The binder covers a patch of bacterial FtsE, an ATP-binding protein of cell division, made of two β-strand edges, the loops beside them and the hydrophobic side chains behind them. It is a 64-residue minibinder with two helices and one strand, and that strand pairs with both target edges through backbone hydrogen bonds. Every structure and binding effect described here is a computed prediction, and nothing has been measured.

Target sequence: MFHVSKSYVAGTYALRDVSLEFRRGEFVFLTGASGAGKTSLLRLVFAAERPSEGQIVVLGRNASRLSPRSVPELRRRIGVVFQDFKLLARRTVEENVALALDVVATPRRVARTRVFEMLKQVGLQHRRYQSPLSLSGGEQQRVAIARALINEPEILLADEPTGNLDPDLTIEIMDLIADTATRGTTVIVATHDQTILGRYRKRTVRLENGRVIEDRAAPGSAP

Starting binder: MSEERRRLLRELERLFSQLSREFGDELPIVIEIASDNVEDIRRQIRRLRSLIREMRRMIRRRRR

Predicted complex (target, then binder):
């Protein structure tokens, strides 16, 4: 009935003095220490929270004033990837990815075809009937990415997407995520992995105590 | 809360609504969370005004 996700009880840091805009197709790293406000900012974009004093527009909608009916419509246009994968262990790989299509009432035969093609893109078509528990951490994250992308979202939010992965898998997963931005998806990746930040050389926004303390442009991003 | 801060928050909201209305397609995510500090709110307002001017210039260039 409800989408079941693990509750993240971070000490709630009030975001303050935040002025940010993200352009269509932009890839941005969101960095800072644990508790700096990264997850809170992603939750605002995902419309899971409302700011007490401030405004947020997501995909042309003022998320600060969304009706309860409008929130699910906005969320269907946003893909989310979590550090802990959040896969349903009692469902197959194919079923985990297909859950995102159930929200948009896609016919079953169309859904199976789309899921198969997405699993091919992330290299897991041969695993489609297996339990997520039989997969490596890298394979599990690929399933989570497939689920986040199957509805062709306009925004992809990734909260520490490689935090549970070894270095080689980290690069593979980040390459998949970065590729979505080259196809026009606006991507925000929250991470504090310095290897990732150095390797991918994207715009980086650093948070500290709920404030933006640095917003560094991507190197060589002049028009 | 001071009356000056309230006035500045209303102006911040007005500029934010203008940005969203005019440039929603170009800026899929815009976040403006007000500071507790009046001086920082004035800076936020100046930043939004500058952004609106920049976006208008970019759109005009593309039409030529």
């Amino acid at each position: 009935m409800f989408h079941v996700s693990k509750s993240y009880v971070a000490g709630t840091y009030a975001l303050r003095d935040v002025s940010l805009e993200f352009r269509r197709g932009e890839f941005v790293f969101l960095t800072g220490a644990s508790g700096a406000g990264k997850t809170s900012l992603l939750r605002l974009v995902f419309a899971a929270e409302r700011p007490s004093e401030g405004q947020i527009v997501v995909l042309g909608r003022n998320a600060s004033r969304l009706s309860p009916r409008s929130v699910p419509e906005l969320r269907r246009r946003i893909g989310v990837v979590f550090q802990d994968f959040k896969l349903l262990a009692r469902r197959t790989v194919e079923e985990n990815v297909a859950l995102a299509l159930d929200v948009v009432a896609t016919p079953r035969r169309v859904a199976r075809t789309r899921v198969f093609e997405m699993l091919k893109q992330v290299g897991l078509q041969h695993r489609r009937y297996q339990s997520p528990l039989s997969l490596s951490g890298g394979e599990q994250q690929r399933v989570a990415i497939a689920r986040a992308l199957i509805n062709e979202p306009e925004i992809l939010l990734a909260d520490e997407p490689t935090g549970n992965l070894d270095p080689d898998l980290t690069i593979e997963i980040m390459d998949l995520i970065a590729d979505t931005a080259t196809r026009g998806t606006t991507v925000i990746v929250a991470t504090h992995d310095q290897t990732i930040l150095g390797r991918y050389r994207k715009r980086t926004v650093r948070l500290e105590n709920g404030r933006v303390i640095e917003d560094r442009a991507a190197p060589g991003s002049a028009p | 809360m001071s009356e000056e801060r309230r006035r500045l928050l209303r102006e911040l909201e007005r500029l934010f609504s203008q940005l969203s209305r005019e440039f929603g397609d170009e800026l899929p995510i815009v976040i403006e969370i007000a500071s507790d500090n009046v001086e920082d709110i004035r800076r936020q307002i100046r930043r939004l005004r500058s952004l609106i001017r920049e976006m208008r210039r970019m759109i005009r260039r593309r039409r030529r």

Each mutant is made from the working design, the best binder so far, and is compared with it. Mutations are always in the binder.

Phe16, in the binder's first helix, rests on the target's Gln55, Ile56 and Val57. Is the predicted effect of Phe16Ala on binding an increase, a decrease or no change?

Result: A decrease, and the mutant cannot be placed on the target with confidence. Alanine probably leaves bare a stretch of strand that the aromatic ring covers.

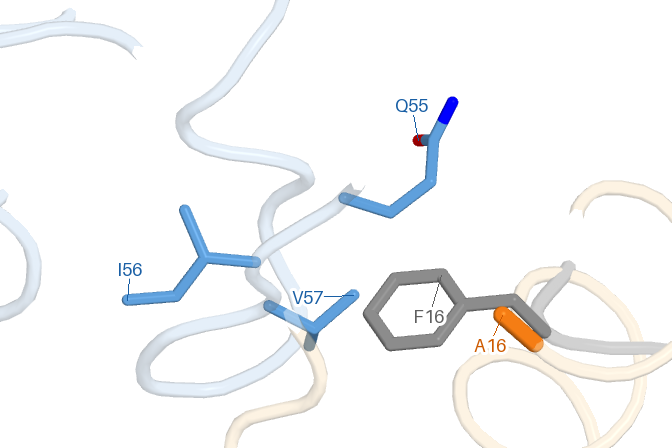
Phe16Ala is overlaid on the working design's pose near target Gln55, Ile56 and Val57, with the old side chain gray, the new one orange and target residues blue. In every panel, a dashed line is a polar contact in that particular model; the text goes by what most predictions agree on, which may be fewer bonds.

Leu27, in the loop before the binder's strand, lies against target Glu21 and Arg23. Should Leu27Ala be considered a gain-of-binding mutation?

Result: No, predicted binding is neutral, and the working design keeps leucine. Ala27 only grazes target Val57 and Gly60. Nearby contacts rearrange: binder Glu26 and Pro28 let go of target Arg24, while binder Asp25 finds a salt bridge with target Arg77. Gains and losses may cancel.

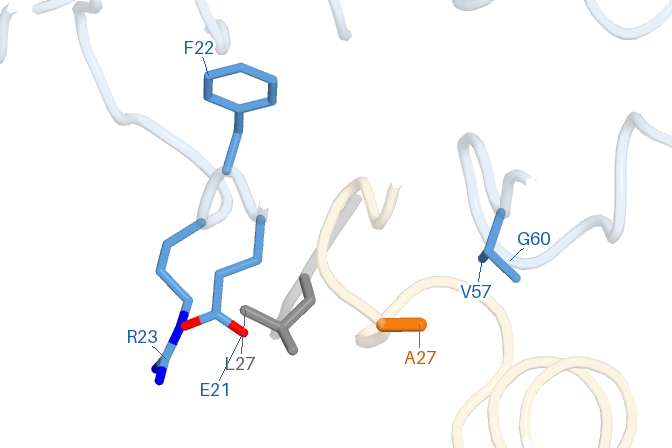
Leu27Ala is shown with target Glu21, Phe22, Arg23, Val57 and Gly60.

Gln44, in the binder's second helix, hydrogen-bonds to target Asp17 and Ser19. Is the binder worse after Gln44Phe than the working design is?

Result: Yes, it is predicted to bind worse, and no reliable pose emerges. A phenyl ring cannot replace those hydrogen bonds, so it likely makes a poor neighbour for these polar residues.

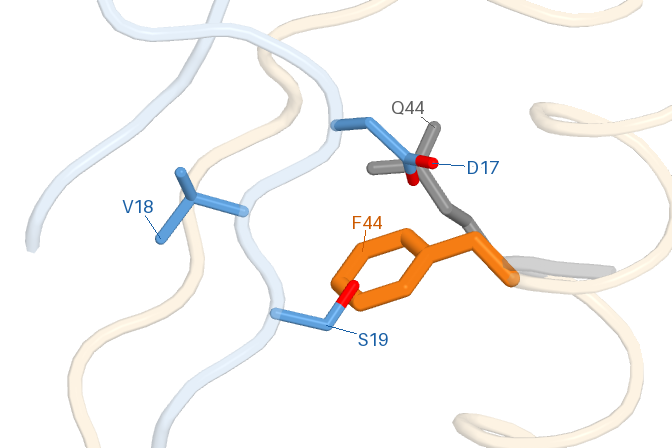
Gln44Phe is overlaid on the working design's pose beside target Asp17, Val18 and Ser19.

Binder Ser20 sits one helical turn from Phe16, and both touch target Val57. With Phe16Ala and Ser20Ile together, is binding tightened or loosened?

Result: Loosened, by the look of the prediction, which leaves the pose uncertain. Phe16Ala is already unfavorable alone, and a larger hydrophobic side chain at position 20 does not rescue it.

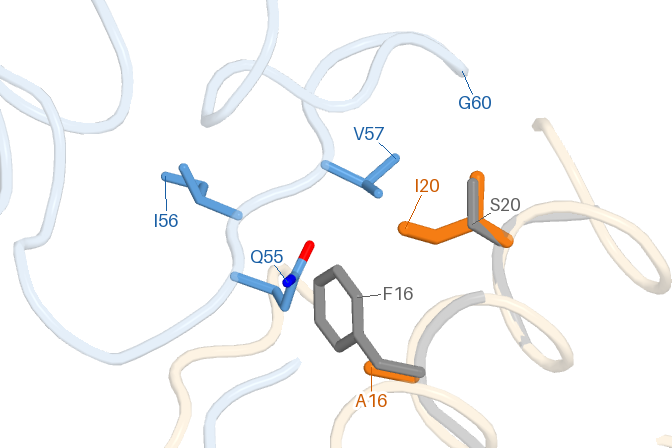
Phe16Ala and Ser20Ile are overlaid on the working design's pose near target Gln55, Ile56, Val57 and Gly60.

Asp25, near the end of the binder's first helix, makes a backbone hydrogen bond to target Arg24, which follows the Arg23 that binder Met58 brushes from the second helix. How would you classify binding after Asp25Glu and Met58Glu: increased, decreased or unchanged?

Result: Decreased in the prediction, with no dependable placement on the target. The old contacts do not explain this, and the mutant cannot separate the two mutations.

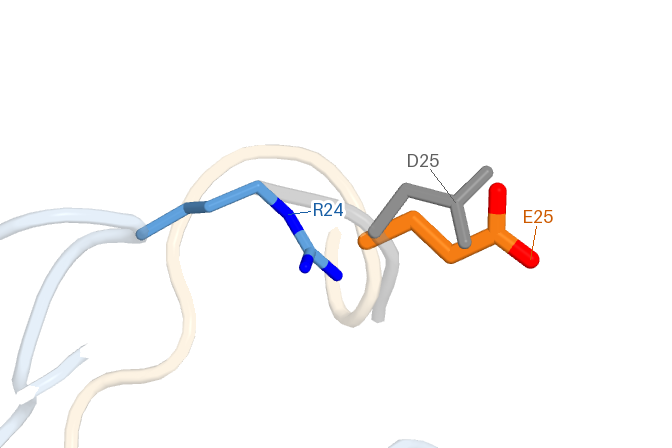
Asp25Glu is overlaid on the working design's pose next to target Arg24.

Ser35, in the loop after the binder's strand, touches target Asp17. Does Ser35His count as a gain-of-binding mutation?

Result: No, it is modelled as neutral and is not kept. His35 makes only glancing contact with target Glu53, and small shifts elsewhere go both ways. The serine's contact with Asp17 appears dispensable.

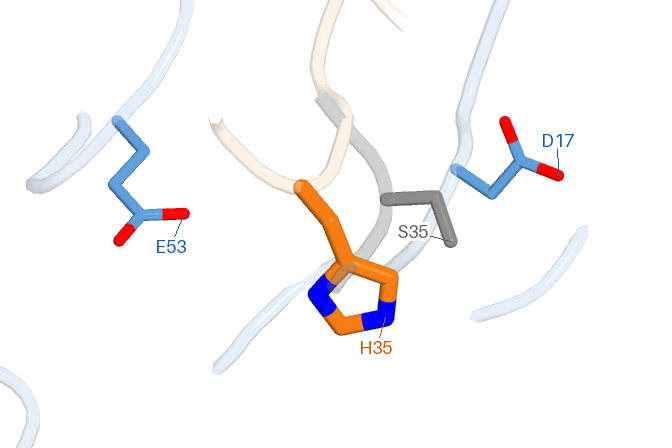
Ser35His is shown with target Asp17 and Glu53.

Met55, in the binder's second helix, just reaches target Arg23. Does Met55Ala make a worse binder than the working design?

Result: No, it is expected to bind about the same, and methionine stays. Ala55 has no lasting contact with the target. A few other contacts lapse, including the backbone bond from binder Ala34 to target Glu53, but position 55 seems to carry little of the interface.

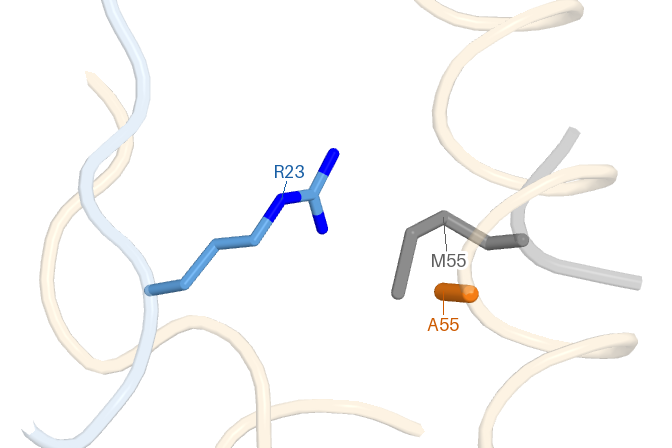
Met55Ala is shown with target Arg23.

Binder Ser20 lies against target Val57, and Asp25 has its backbone bond to target Arg24. With Ser20Val and Asp25Glu, is binding tightened or loosened?

Result: Tightened, according to the prediction, and this mutant becomes the working design. Val20 lightly touches target Val57, Gly60 and Asn62. Glu25 forms a salt bridge with target Arg77, though it also nears the like-charged Glu154. Valine may suit the nonpolar Val57, and glutamate offers extra reach, but neither can be credited alone. Asp25Glu is evidently tolerated here, which casts suspicion on its earlier partner, Met58Glu.

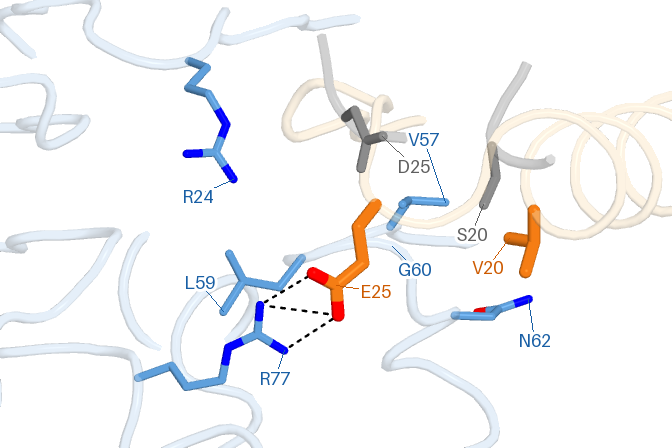
Ser20Val and Asp25Glu are shown with target Arg24, Val57, Leu59, Gly60, Asn62 and Arg77.

Ile33 ends the binder's strand, nestling against target Leu15, Arg16, Val18 and Pro51 while its backbone bonds to Asp17 and Val18. Is binding increased, decreased or unchanged by Ile33Leu?

Result: Increased in the prediction, so Leu33 joins the working design. It preserves the backbone bonds and most of the packing, trading target Arg16 for Gly54, and binder Glu13 now touches target Gln55. Leucine is the same size as isoleucine but branches farther from the backbone, which may fit this hydrophobic pocket better.

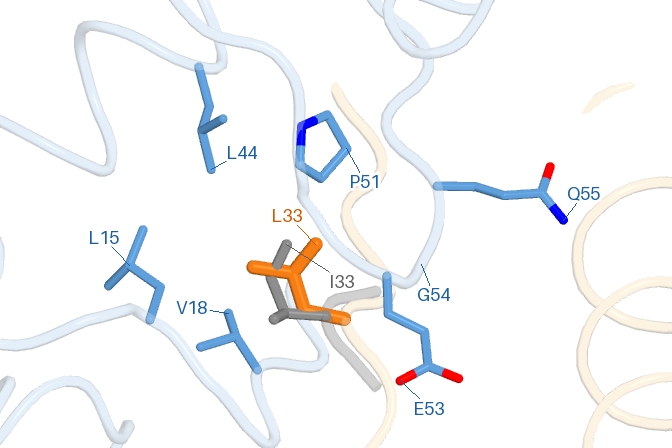
Ile33Leu is shown with target Leu15, Val18, Leu44, Pro51, Glu53, Gly54 and Gln55.

Binder Leu27 still rests on target Glu21 and Arg23. Should Leu27Phe be considered a gain-of-binding mutation?

Result: No, it is predicted to lose a great deal of binding, and leucine stays. Phe27 touches the same residues, but polar contacts disappear elsewhere: binder Glu13 with target Arg65, Gln44 with target Asp17, and Arg47 with the backbone of target Ser19. Since alanine is tolerated here, the ring's bulk may be nudging the binder out of position.

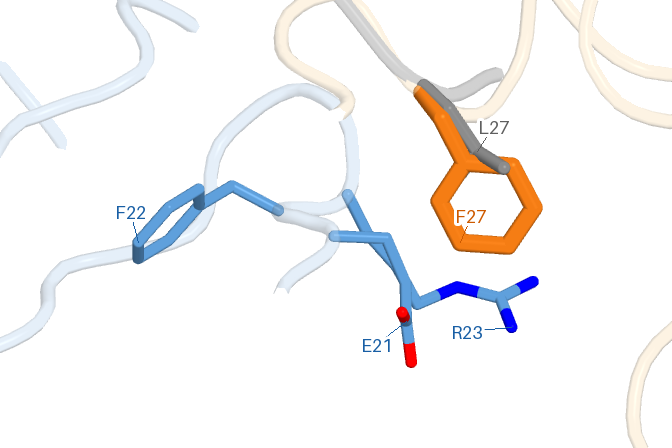
Leu27Phe is shown with target Glu21, Phe22 and Arg23.

Binder Gln44 hydrogen-bonds to target Asp17 and Ser19. A turn along the helix, Arg47 bonds to the backbone of Ser19 and forms a salt bridge with target Glu21. Is the binder worse after Gln44Met and Arg47His?

Result: Yes, it is predicted to bind far worse, and its pose is unresolved. Methionine lacks glutamine's hydrogen-bond donor, and histidine is shorter than arginine and mostly uncharged. The polar network probably unravels, though each mutation's share is unknown.

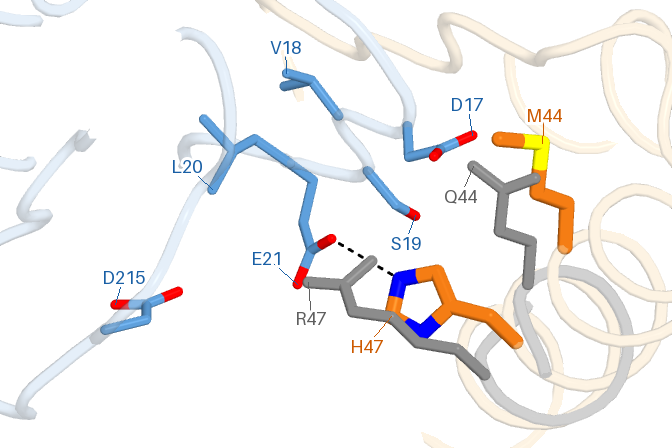
Gln44Met and Arg47His are overlaid on the working design's pose near target Asp17, Ser19, Glu21 and Asp215.

Binder Leu33 sits among target Leu15, Val18, Pro51 and Gly54, while Ala34 skims Asp17, Glu53 and Gly54. With Leu33Phe and Ala34Arg, is binding tightened or loosened?

Result: Much loosened, by the look of the model, so neither is kept. Phe33 reaches target Leu44 but loses the backbone bond to Asp17, and Arg34 forms no salt bridge despite its acidic neighbours. Binder Arg5 and Glu13 also lose their salt bridges to target Glu53 and Arg65. Crowding is a plausible cause, from either mutation or both.

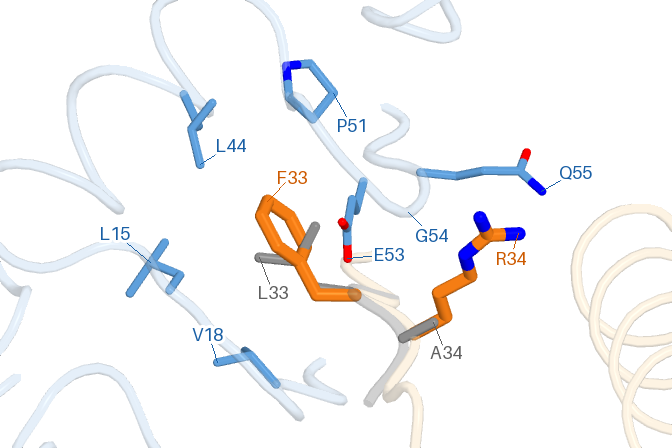
Leu33Phe and Ala34Arg are shown with target Leu15, Val18, Leu44, Pro51, Glu53, Gly54 and Gln55.

Binder Val20 leans on target Val57, and Met58 has only a faint contact with target Arg23. How would you classify the effect of Val20Ile and Met58Glu on binding: increased, decreased or unchanged?

Result: Sharply decreased in the prediction, with no trustworthy pose. Both mutants carrying Met58Glu fare badly, although glutamate might be expected to suit an arginine. Methionine could be supporting the binder's own fold, but it is not changed alone, so this is a guess.

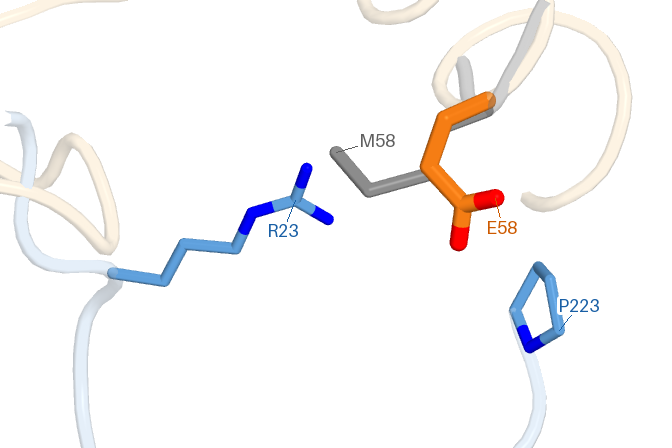
Met58Glu is overlaid on the working design's pose with target Arg23 and Pro223.

Binder Gln44 retains its hydrogen bonds to target Asp17 and Ser19. Is Gln44His a gain-of-binding mutation?

Result: Yes, it is predicted to gain binding and enters the working design. His44 hydrogen-bonds to Asp17 and lies against both Asp17 and Ser19. The gain comes despite lost contacts in the first helix, including the salt bridge from binder Arg5 to target Glu53. Histidine offers a flat packing surface together with a hydrogen-bond donor, which phenylalanine and methionine lack, and that combination likely suits this spot.

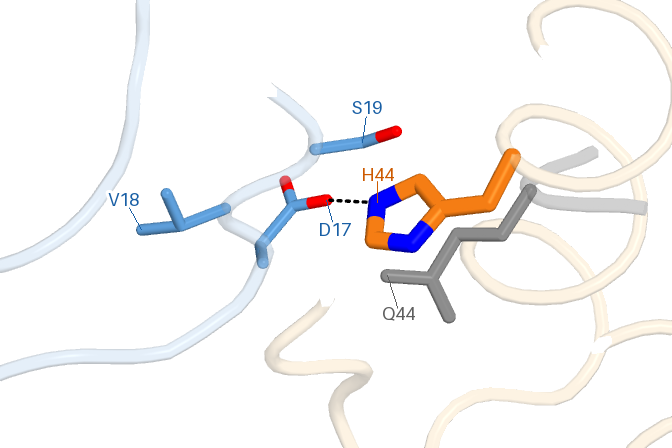
Gln44His is shown with target Asp17, Val18 and Ser19.

Binder Ser35 now only brushes target Asp17. Is the binder worse after Ser35Gly than the working design is?

Result: No, predicted binding is about the same, and serine stays. Gly35 makes a backbone hydrogen bond with target Arg16, perhaps offset by the cost of a more flexible loop. As with histidine, the side chain here seems to matter little.

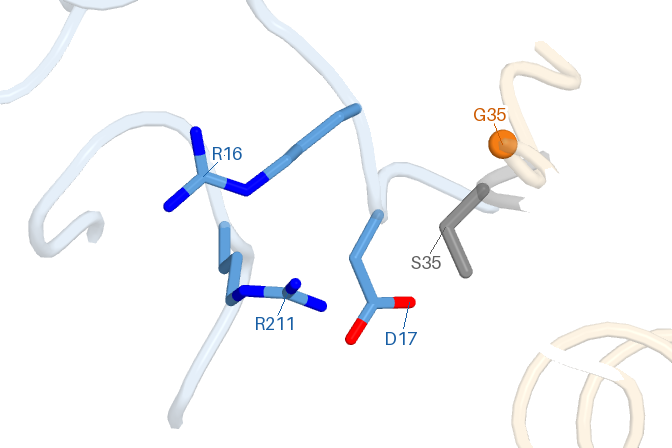
Ser35Gly is shown with target Arg16, Asp17 and Arg211.

Binder Val20 remains in contact with target Val57. With Val20Ile alone, is binding tightened or loosened?

Result: Loosened, as modelled, so valine stays. Ile20 still rests on Val57, and binder Val30 even gains contact with target Glu21, so the contacts do not account for the loss. The extra carbon may fit awkwardly, consistent with the poor showing of every mutant carrying Ile20.

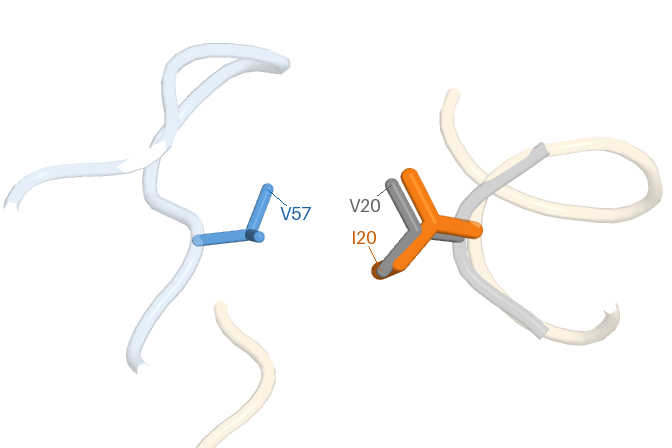
Val20Ile is shown with target Val57.

The best design overall carries Ser20Val, Asp25Glu, Ile33Leu and Gln44His. It is predicted to bind far better than the starting binder, and its interface is modelled with confidence.

Final binder: MSEERRRLLRELERLFSQLVREFGEELPIVIELASDNVEDIRRHIRRLRSLIREMRRMIRRRRR

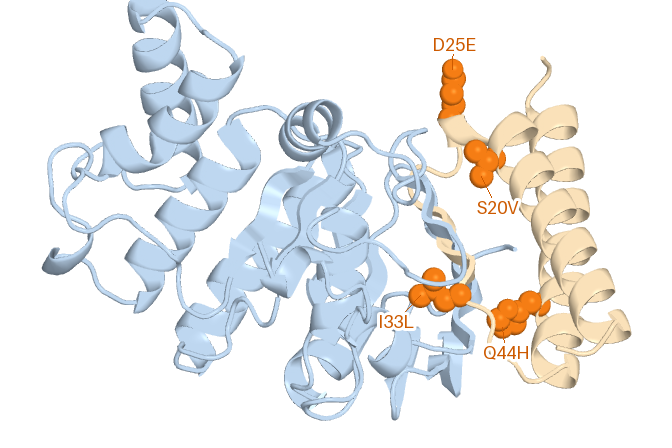
The whole final complex is shown with the target pale blue, the binder pale orange and the side chains that differ from the start as orange spheres.

The predictions favor a binder whose strand, residues 29 to 33, pairs with target Val18, Leu20 and Phe22 on one side and Gln55 and Val57 on the other. Binder Ile29 and Ile31, which no mutant tests, supply hydrophobic packing against target residues such as Phe22, Val45, Leu41 and Ile56. Leucine is preferred at position 33. Over target Val57, the first helix does best with the large Phe16 and the compact Val20. Glu25 accompanies that valine, but its salt bridge to target Arg77 is absent from the final model.

Along target Asp17, Ser19, Glu21 and Arg23, the predictions favor polar partners from the second helix: histidine at 44, with Arg43, Arg47 and Glu54 supplying salt bridges. Positions 35 and 55 tolerate the changes tried, and position 27 tolerates alanine. The predictions argue against alanine at 16, isoleucine at 20 and phenylalanine at 27 or 44. Glutamate at 58, Leu33Phe with Ala34Arg, and Gln44Met with Arg47His are also disfavored, though the evidence against them comes only from double mutants.